# Reading a Minibinder Interface on a Bacterial MEDS Domain-Containing Protein

The target is a MEDS domain-containing protein from Bacteria.

Target sequence: MKRPVPPISIAGSQLGDVRHICAFFNSEEEEYRVLLPFIQDGFRCGDKAIHVVNPDQTPRHLDRLRTAEINVSAARDCGQLEIHTSTDTYLSDGIFDQDRMLESFERMASGHAAGSYPLSRIVCRMDWASNDPSHTADLIEFESRVNDLWCQHDDAVICTYHLSKFGGATVIDIMRTHPLVIVGGVLHQNPFYLPPEAFLREYRGRRARQMSSRSSSSAA

Starting minibinder sequence: DDEYARILKDLFEALKGNPKLLESFLEAIIDYHPELVERIRDMVDSDDEELREFLDMIIEVMERRKR

Predicted structure:
């Protein structure tokens, strides 16, 4: 008889084998209402926590964890909690490089980051992408590509998006790159999801046609 | 159908407070998921008033774009 796999719960539901989630929020209050129980359970279960937040958000994020009775100092000292910033990861040297970030997530997922821990619970705040349209498009491609990594791992990965920061086309494209969606505090199996091969073929074709049609206006 | 309806209603509710975002989201549905518009039409024969409201807003955006 196999030992039971410890359940992972978020937003009132249990996760199955697929654990790549985009979460849409209207406020930080809604965000932490959903995230804090998931994070607390991770520490209780002995999982590793890896959080990527914006630099200006870091003090508030740590305060939210402390209010939820997480011993932040002890968890960081022993390596159970890693806090990274978007500027140290996604935007290293001010540049979003999809391949570099995929390598970073591969290190997080491969068990190297999880060392003596059974798995990682990864939370990434994605609002950094809203500052520059070129970052948004590259992020959408990356969110699709990274599914090839996550399908090989048991880690739970939550990518958070504040709705006030993004346009509607971006929201639906992001949704279509994640097999699971949290919206309104509820976890959904996402019927809009497309696997990477199909999504990237469509999305890159759309980008190329838009650029080509604009450059075809000539005096000929 | 039940999975489509559940997520669409929650998205619609989450977007209602931001009319500019809601309109651009509806435009993205029209542009990228025209089959979803037909699926919503089929589902609206239920007594689901929220989904009917969502469909009405999609139709309104479609009609404005014809002008």
């Amino acid at each position: 008889m196999k030992r039971p796999v410890p359940p992972i719960s978020i937003a009132g539901s249990q996760l199955g084998d697929v654990r790549h989630i985009c979460a849409f929020f209207n406020s930080e209050e809604e965000e932490y209402r959903v995230l804090l129980p998931f994070i607390q359970d991770g520490f209780r279960c002995g999982d590793k926590a890896i959080h990527v937040v914006n630099p200006d958000q870091t003090p508030r994020h740590l305060d939210r964890l402390r209010t939820a009775e997480i011993n932040v100092s002890a968890a960081r000292d022993c390596g159970q909690l890693e806090i990274h910033t978007s500027t140290d990861t996604y935007l290293s040297d001010g540049i979003f490089d999809q391949d570099r970030m995929l390598e970073s997530f591969e290190r997080m997922a491969s068990g190297h980051a999880a060392g003596s821990y059974p798995l990682s619970r990864i939370v990434c705040r994605m609002d950094w992408a809203s500052n520059d349209p070129s970052h948004t498009a590259d992020l959408i491609e990356f969110e699709s590509r990274v599914n090839d990594l996550w399908c090989q791992h048991d880690d739970a990965v939550i990518c958070t998006y504040h709705l006030s920061k993004f346009g509607g086309a971006t929201v639906i494209d992001i949704m279509r790159t994640h097999p699971l969606v949290i919206v309104g505090g509820v976890l959904h199996q996402n019927p809009f999801y497309l696997p990477p091969e199909a999504f990237l073929r469509e999305y890159r074709g759309r980008r190329a046609r838009q650029m080509s049609s604009r450059s075809s206006s000539s005096a000929a | 159908d039940d999975e489509y309806a559940r997520i669409l209603k929650d998205l619609f509710e989450a977007l209602k407070g931001n009319p500019k975002l809601l309109e651009s989201f509806l435009e993205a549905i029209i542009d990228y998921h025209p089959e979803l518009v037909e699926r919503i039409r089929d589902m609206v024969d239920s007594d689901d008033e929220e989904l009917r409201e969502f469909l009405d807003m999609i139709i309104e955006v479609m009609e404005r774009r014809k002008r």

Every structure and every outcome below is computed, the outcomes by scoring modelled interfaces, and none has been measured.

## Helices 1 and 2 beside the P191–F192 loop

What happens if the starting design, which serves as the first baseline, takes Y4E and L11F on helix 1 together with L36D on helix 3? The trio is predicted to be tolerated, neither ahead nor behind, so the baseline stays as it is. Y4 begins with a side-chain hydrogen bond to the backbone of the target's P191 and contact with P191 and F192; E4 keeps the contact but loses the bond. F11 gains contact with the target's F24, M175, V181 and V183, where L11 has only a light touch on M175 and V183. D36 still rests against F192, although H33 of the binder loses I172. The new aromatic contacts may offset the losses, but the trio cannot be separated.

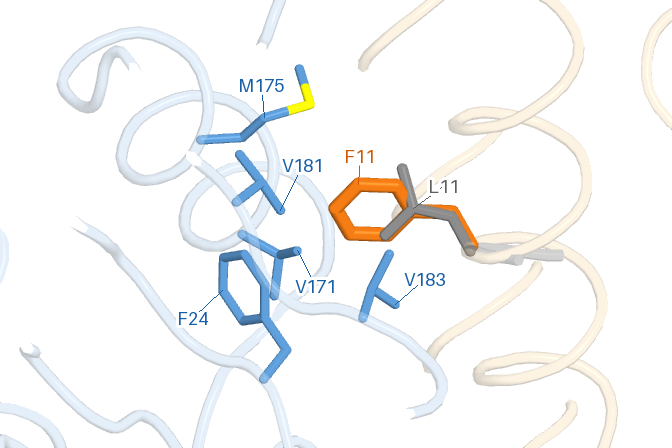
L11F in close-up, with the old side chain in gray, the new one in orange and the target's F24, V171, M175, V181 and V183 in blue. Throughout, dashed lines are the polar contacts of just the one model drawn; the discussion ignores those that don't recur across predictions.

Can the baseline take Y4N and D10E on helix 1 along with S24K on helix 2? This comes out far behind in the prediction, and the baseline is kept. N4 loses the hydrogen bond to P191 and most of its contact there. D10 hydrogen-bonds to the target's H188, while E10 only grazes it. S24 reaches the backbone of the target's G168; K24 bonds instead to the backbone of L163 and F166. Elsewhere, I7 loses F192 and the backbone bond from A14 to the target's N26 disappears, while H33 gains a bond to D173 and R39 gains contact with F192. A likely reason is that several polar contacts are disturbed at once, though no single substitution can be blamed.

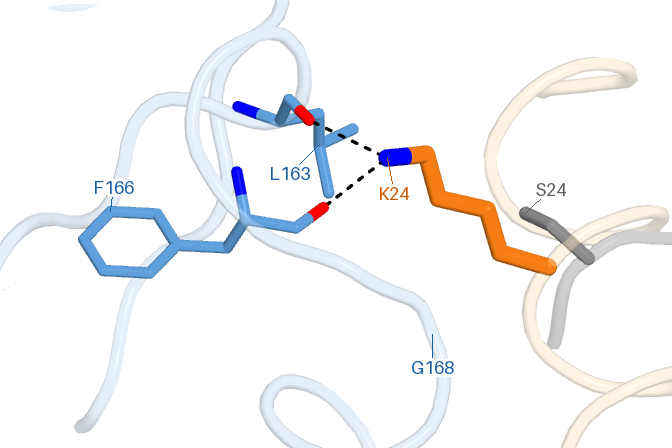
S24K in close-up, the old binder laid onto the new pose, with the target's L163, F166 and G168.

How does the baseline respond to D10E and A14I on helix 1, combined with A28K on helix 2? A large predicted loss follows, and the substitutions are dropped. In the baseline, D10 bonds to H188, the backbone of A14 bonds to N26, and A28 lies against the target's A169. With the trio in place, the model no longer settles on a trustworthy placement of the binder, so there are no new contacts to interpret. Both alanines are replaced by much larger side chains, and crowding is a reasonable suspicion. D10E is also present, so the cause stays open.

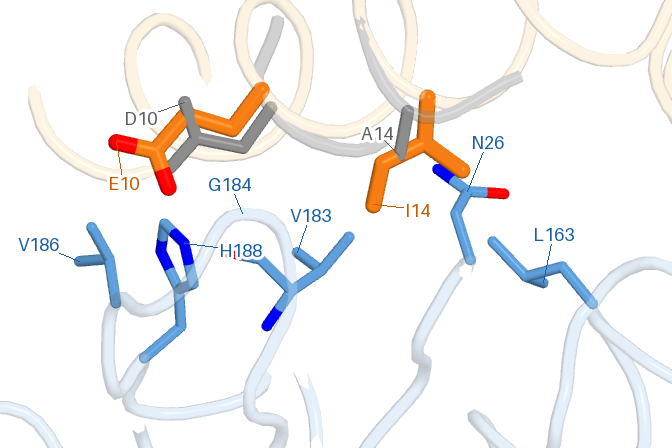
D10E and A14I in close-up, the variant laid onto the earlier design's pose, with the target's N26, L163, V183, G184, V186 and H188.

## Helix 4 and the far end of helix 2

What does I58F do on its own, on helix 4? It is predicted to be advantageous, and the baseline now carries F58. Neither I58 nor F58 has a lasting contact with the target. The one recorded change is at the other end of the chain, where E3 of the binder comes to rest against P191. The contacts do not really explain this gain; an indirect effect through the binder's own fold is possible, but nothing here shows it.

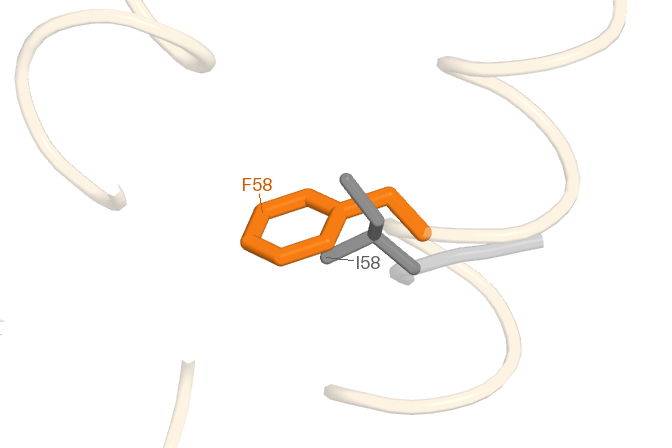
I58F in close-up, with no target residue close enough to be drawn.

Helix 2 carries a tyrosine at position 32. Is Y32R an acceptable swap? By the score it is tolerated, level with the baseline, which keeps its tyrosine. Y32 lies against the target's R206, and R32 does too, despite bringing a second positive charge close to the first. Perhaps the contact that remains makes up for the repulsion expected between like charges.

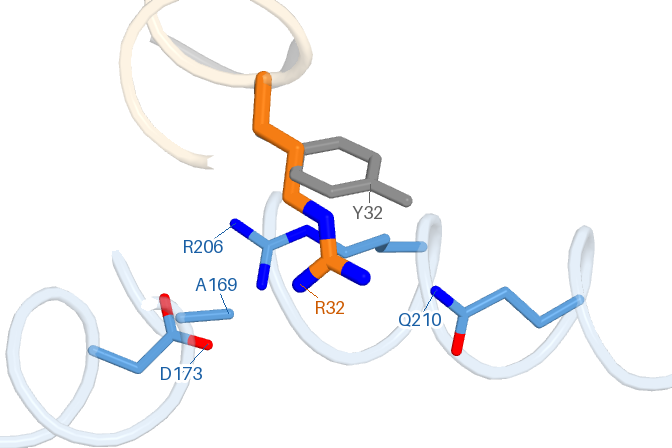
Y32R in close-up, with the target's A169, D173, R206 and Q210.

## Helix 1 against the target's strands, and helix 3 near R176

Now take three conservative substitutions together: Y4F and I7L on helix 1, and E35D on helix 3. Is the set better or worse than the baseline? It is predicted to bind more tightly, and all three are carried forward. F4 gives up the hydrogen bond to the backbone of P191 but stays against P191 and F192. L7 keeps the contacts of I7 with V181, H188, P191 and F192, and adds M175. D35 forms a salt bridge with the target's R176, which E35 only brushes. Around them, L11 gains F192, F25 gains M175 and H33 gains a bond to D173, while E3 loses P191. Added hydrophobic contact and the new charge pair both fit the gain, but the trial does not show which substitution matters most.

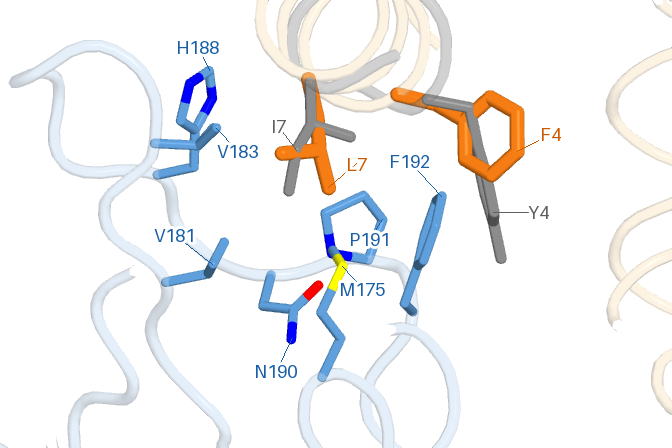
I7L and Y4F in close-up, with the target's M175, V181, V183, H188, N190, P191 and F192.

D10 sits in the middle of helix 1. Can a smaller, uncharged side chain do its job, as in D10S? The prediction puts the two level, so D10S is tolerated but not adopted. D10 bonds to H188 and touches it; S10 does both and also meets V183. A plausible reading is that a short polar group is enough here, and that a full negative charge is not essential.

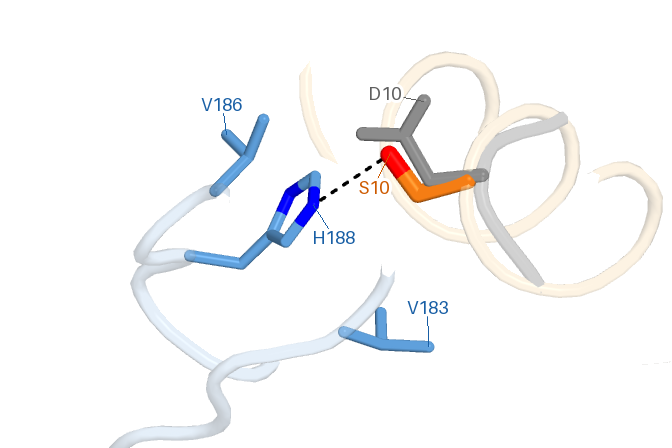
D10S in close-up, with the target's V183, V186 and H188.

## Around R206 and H188

If arginine at position 32 places like charges together, does the opposite charge do better? With Y32E alone, the predicted outcome is unchanged, and the baseline keeps Y32. In this baseline, Y32 lies against R206 and hydrogen-bonds to the target's Q210. E32 loses that bond and gains a salt bridge with R206, but it also sits close to the like-charged E202. The attraction and the repulsion may roughly cancel.

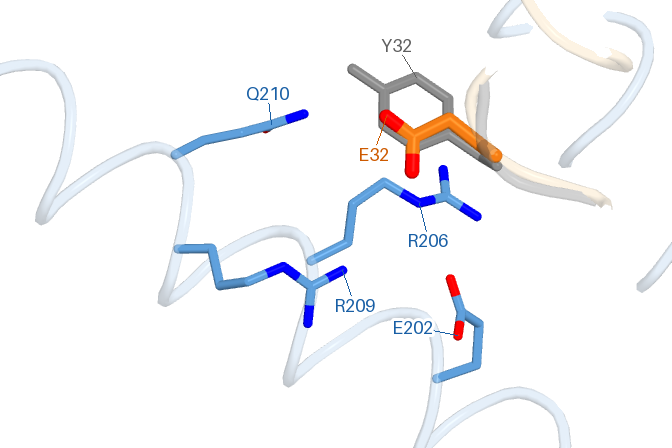
Y32E in close-up, with the target's E202, R206, R209 and Q210.

Would Y32E fare differently alongside R6K on helix 1 and I29V on helix 2? The combination comes out even with the baseline, which stands. K6 grazes H188 just as R6 does, and V29 still lies against the target's I172. E32 again trades the bond to Q210 for a salt bridge with R206, near E202. L11 loses V183 and F25 loses M175, yet the score hardly registers it. All three swaps are modest in size or keep a contact, which fits a neutral result.

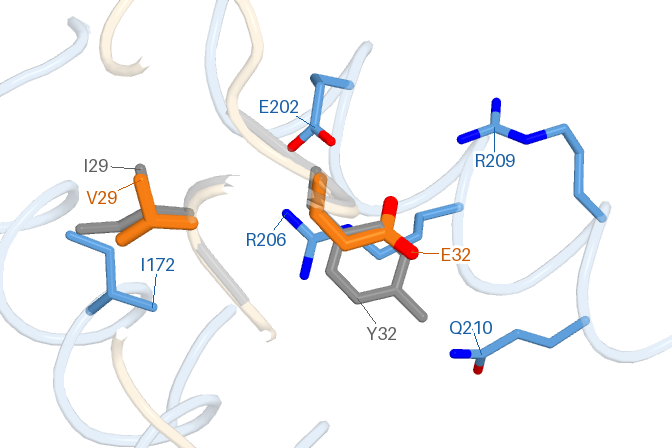
Y32E and I29V in close-up, with the target's I172, E202, R206, R209 and Q210.

What does R6K do when it is the only change? Nothing notable: it is tolerated, and R6 remains in the baseline. Both side chains are positively charged and both make only slight contact with H188, so there is little for the substitution to alter.

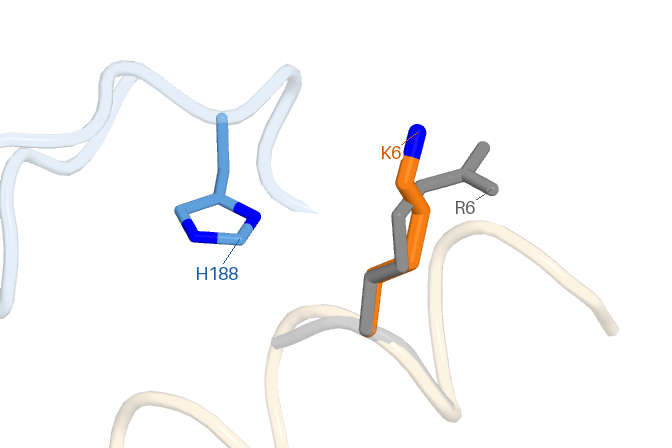
R6K in close-up, with the target's H188.

Does position 6 respond to a bigger change of character, R6F, which swaps a charge for an aromatic ring? Again the score shows no real difference, and the baseline is unchanged. F6 touches H188 as lightly as R6 does. The likely lesson is that position 6 lies at the margin of the interface, where neither charge nor aromaticity finds much to act on.

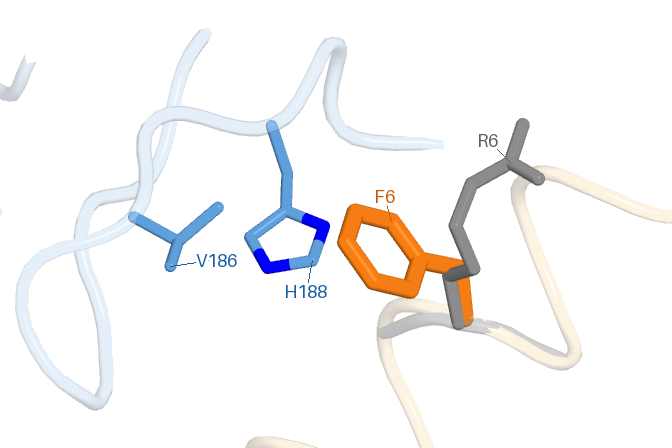
R6F in close-up, with the target's V186 and H188.

## The hydrophobic face of helix 1

L7 and L8 are neighbors on helix 1, and D35 is on helix 3. What follows from L7E, L8F and D35E together? The set is predicted to be damaging, by a wide margin, and the baseline does not take it. L7 touches M175, V181, H188, P191 and F192; E7 keeps only H188 and F192. F8 still meets F192, as L8 does, and E35 still forms the salt bridge with R176. H33 also loses its bond to D173, and L36 loses R176. The charge placed among hydrophobic target residues at position 7 is the leading suspect, but the trial does not isolate it.

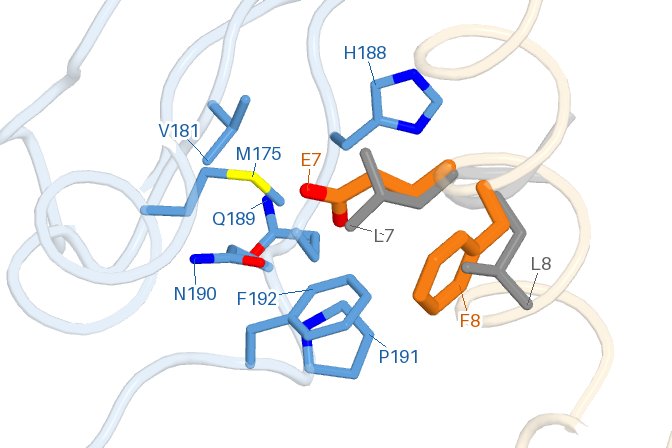
L7E and L8F in close-up, with the target's M175, V181, H188, Q189, N190, P191 and F192.

## Helix 1 together with helices 2, 3 and 4

Can R6K and Y32E be joined by L51V, on helix 4, without cost? They can, as far as the prediction goes: the set is level with the baseline, and nothing is carried forward. K6 still only skims H188, and E32 again exchanges the bond to Q210 for a salt bridge with R206. Neither L51 nor V51 keeps any lasting contact with the target, so a small trim in size there has little to disturb directly.

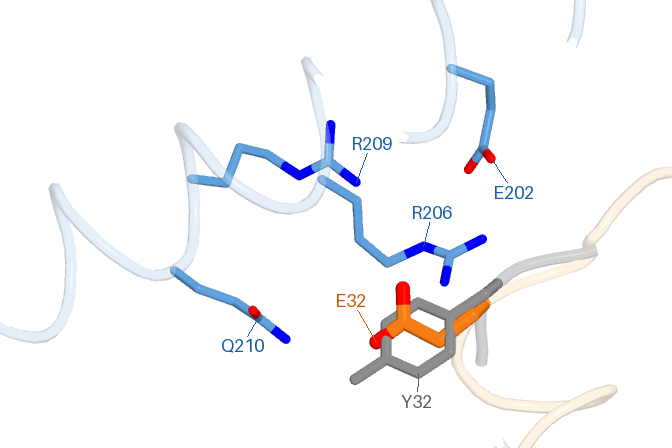
Y32E in close-up, with the target's E202, R206, R209 and Q210.

What if R6K, D10S and Y32E are all present at once? The trio is tolerated too, and the baseline holds. S10 keeps the bond to H188 and adds V183, K6 stays at the edge of H188, and E32 pairs with R206 in place of the bond to Q210. Each substitution is also neutral alone, and the simplest inference is that they do not interfere with one another.

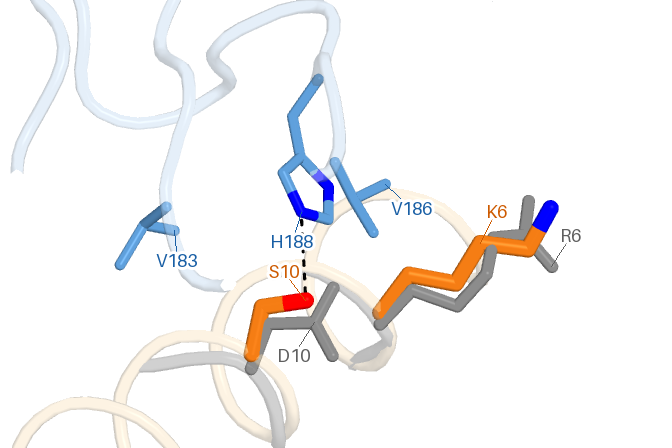
D10S and R6K in close-up, with the target's V183, V186 and H188.

Position 4 now holds phenylalanine. Does it need the ring, or will F4V serve? The predicted result is a match for the baseline, which keeps F4. V4 still rests against P191 and F192. R39 gains a side-chain hydrogen bond to the backbone of P191, while L11 loses F192 and F25 loses M175. A smaller hydrophobic side chain seems sufficient at this spot, perhaps because it still covers the same two residues.

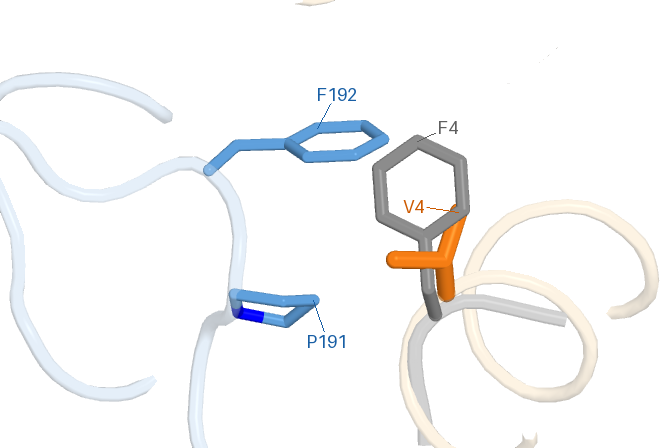
F4V in close-up, with the target's P191 and F192.

How about E3L on helix 1, Y32E on helix 2 and R41L on helix 3? Once more the outcome is even, and the baseline stays. E3 makes slight contact with Q189 and P191, and L3 only with P191. E32 forms its salt bridge with R206, close to E202, without the bond to Q210. Position 41 has no lasting target contact with either residue. Two of the three sites offer little direct contact to change, which is consistent with the result.

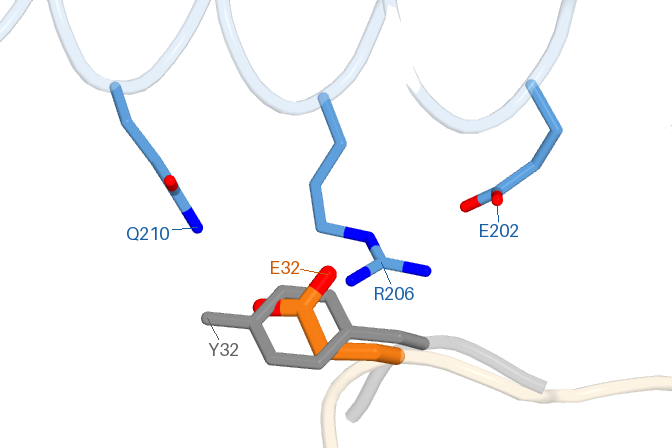
Y32E in close-up, with the target's E202, R206 and Q210.

The overall best is therefore the baseline with I58F, Y4F, I7L and E35D, predicted to be far superior to the starting design.

Final minibinder sequence: DDEFARLLKDLFEALKGNPKLLESFLEAIIDYHPDLVERIRDMVDSDDEELREFLDMFIEVMERRKR

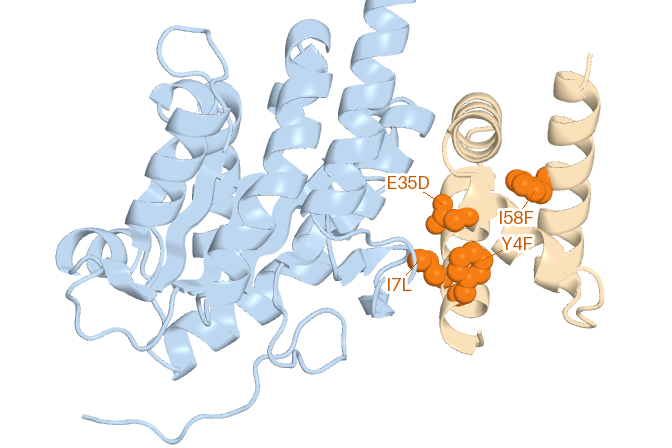
The whole final complex, with the target in pale blue, the binder in pale orange and the side chains that differ from the start as orange spheres.

## What this target wants from a binder

The predictions favor a hydrophobic face on helix 1. Position 7 suits a large aliphatic side chain such as leucine, which reaches M175, V181, P191 and F192; glutamate there is best avoided, though it was tested only in company. Position 4 is more forgiving: tyrosine, phenylalanine and valine all serve, and glutamate is tolerated within a trio, while asparagine appears only in a set with a large loss.

At position 10, a short polar side chain that bonds to H188 is favored, either aspartate or serine. Glutamate is doubtful, since both sets containing it fall far behind, but never by itself. Keeping 14 and 28 small and 24 a serine is the cautious choice, because larger replacements there appear only in failing sets.

Near R176, an acidic residue at position 35 is favored. Aspartate arrives with a gain, and glutamate forms the same salt bridge within a losing set, so that bridge alone is not enough. Position 32, against R206, accepts tyrosine, arginine or glutamate, and position 6 accepts arginine, lysine or phenylalanine; neither offers a clear route to improvement. Phenylalanine at position 58 is favored on its own evidence, for reasons the contacts do not reveal.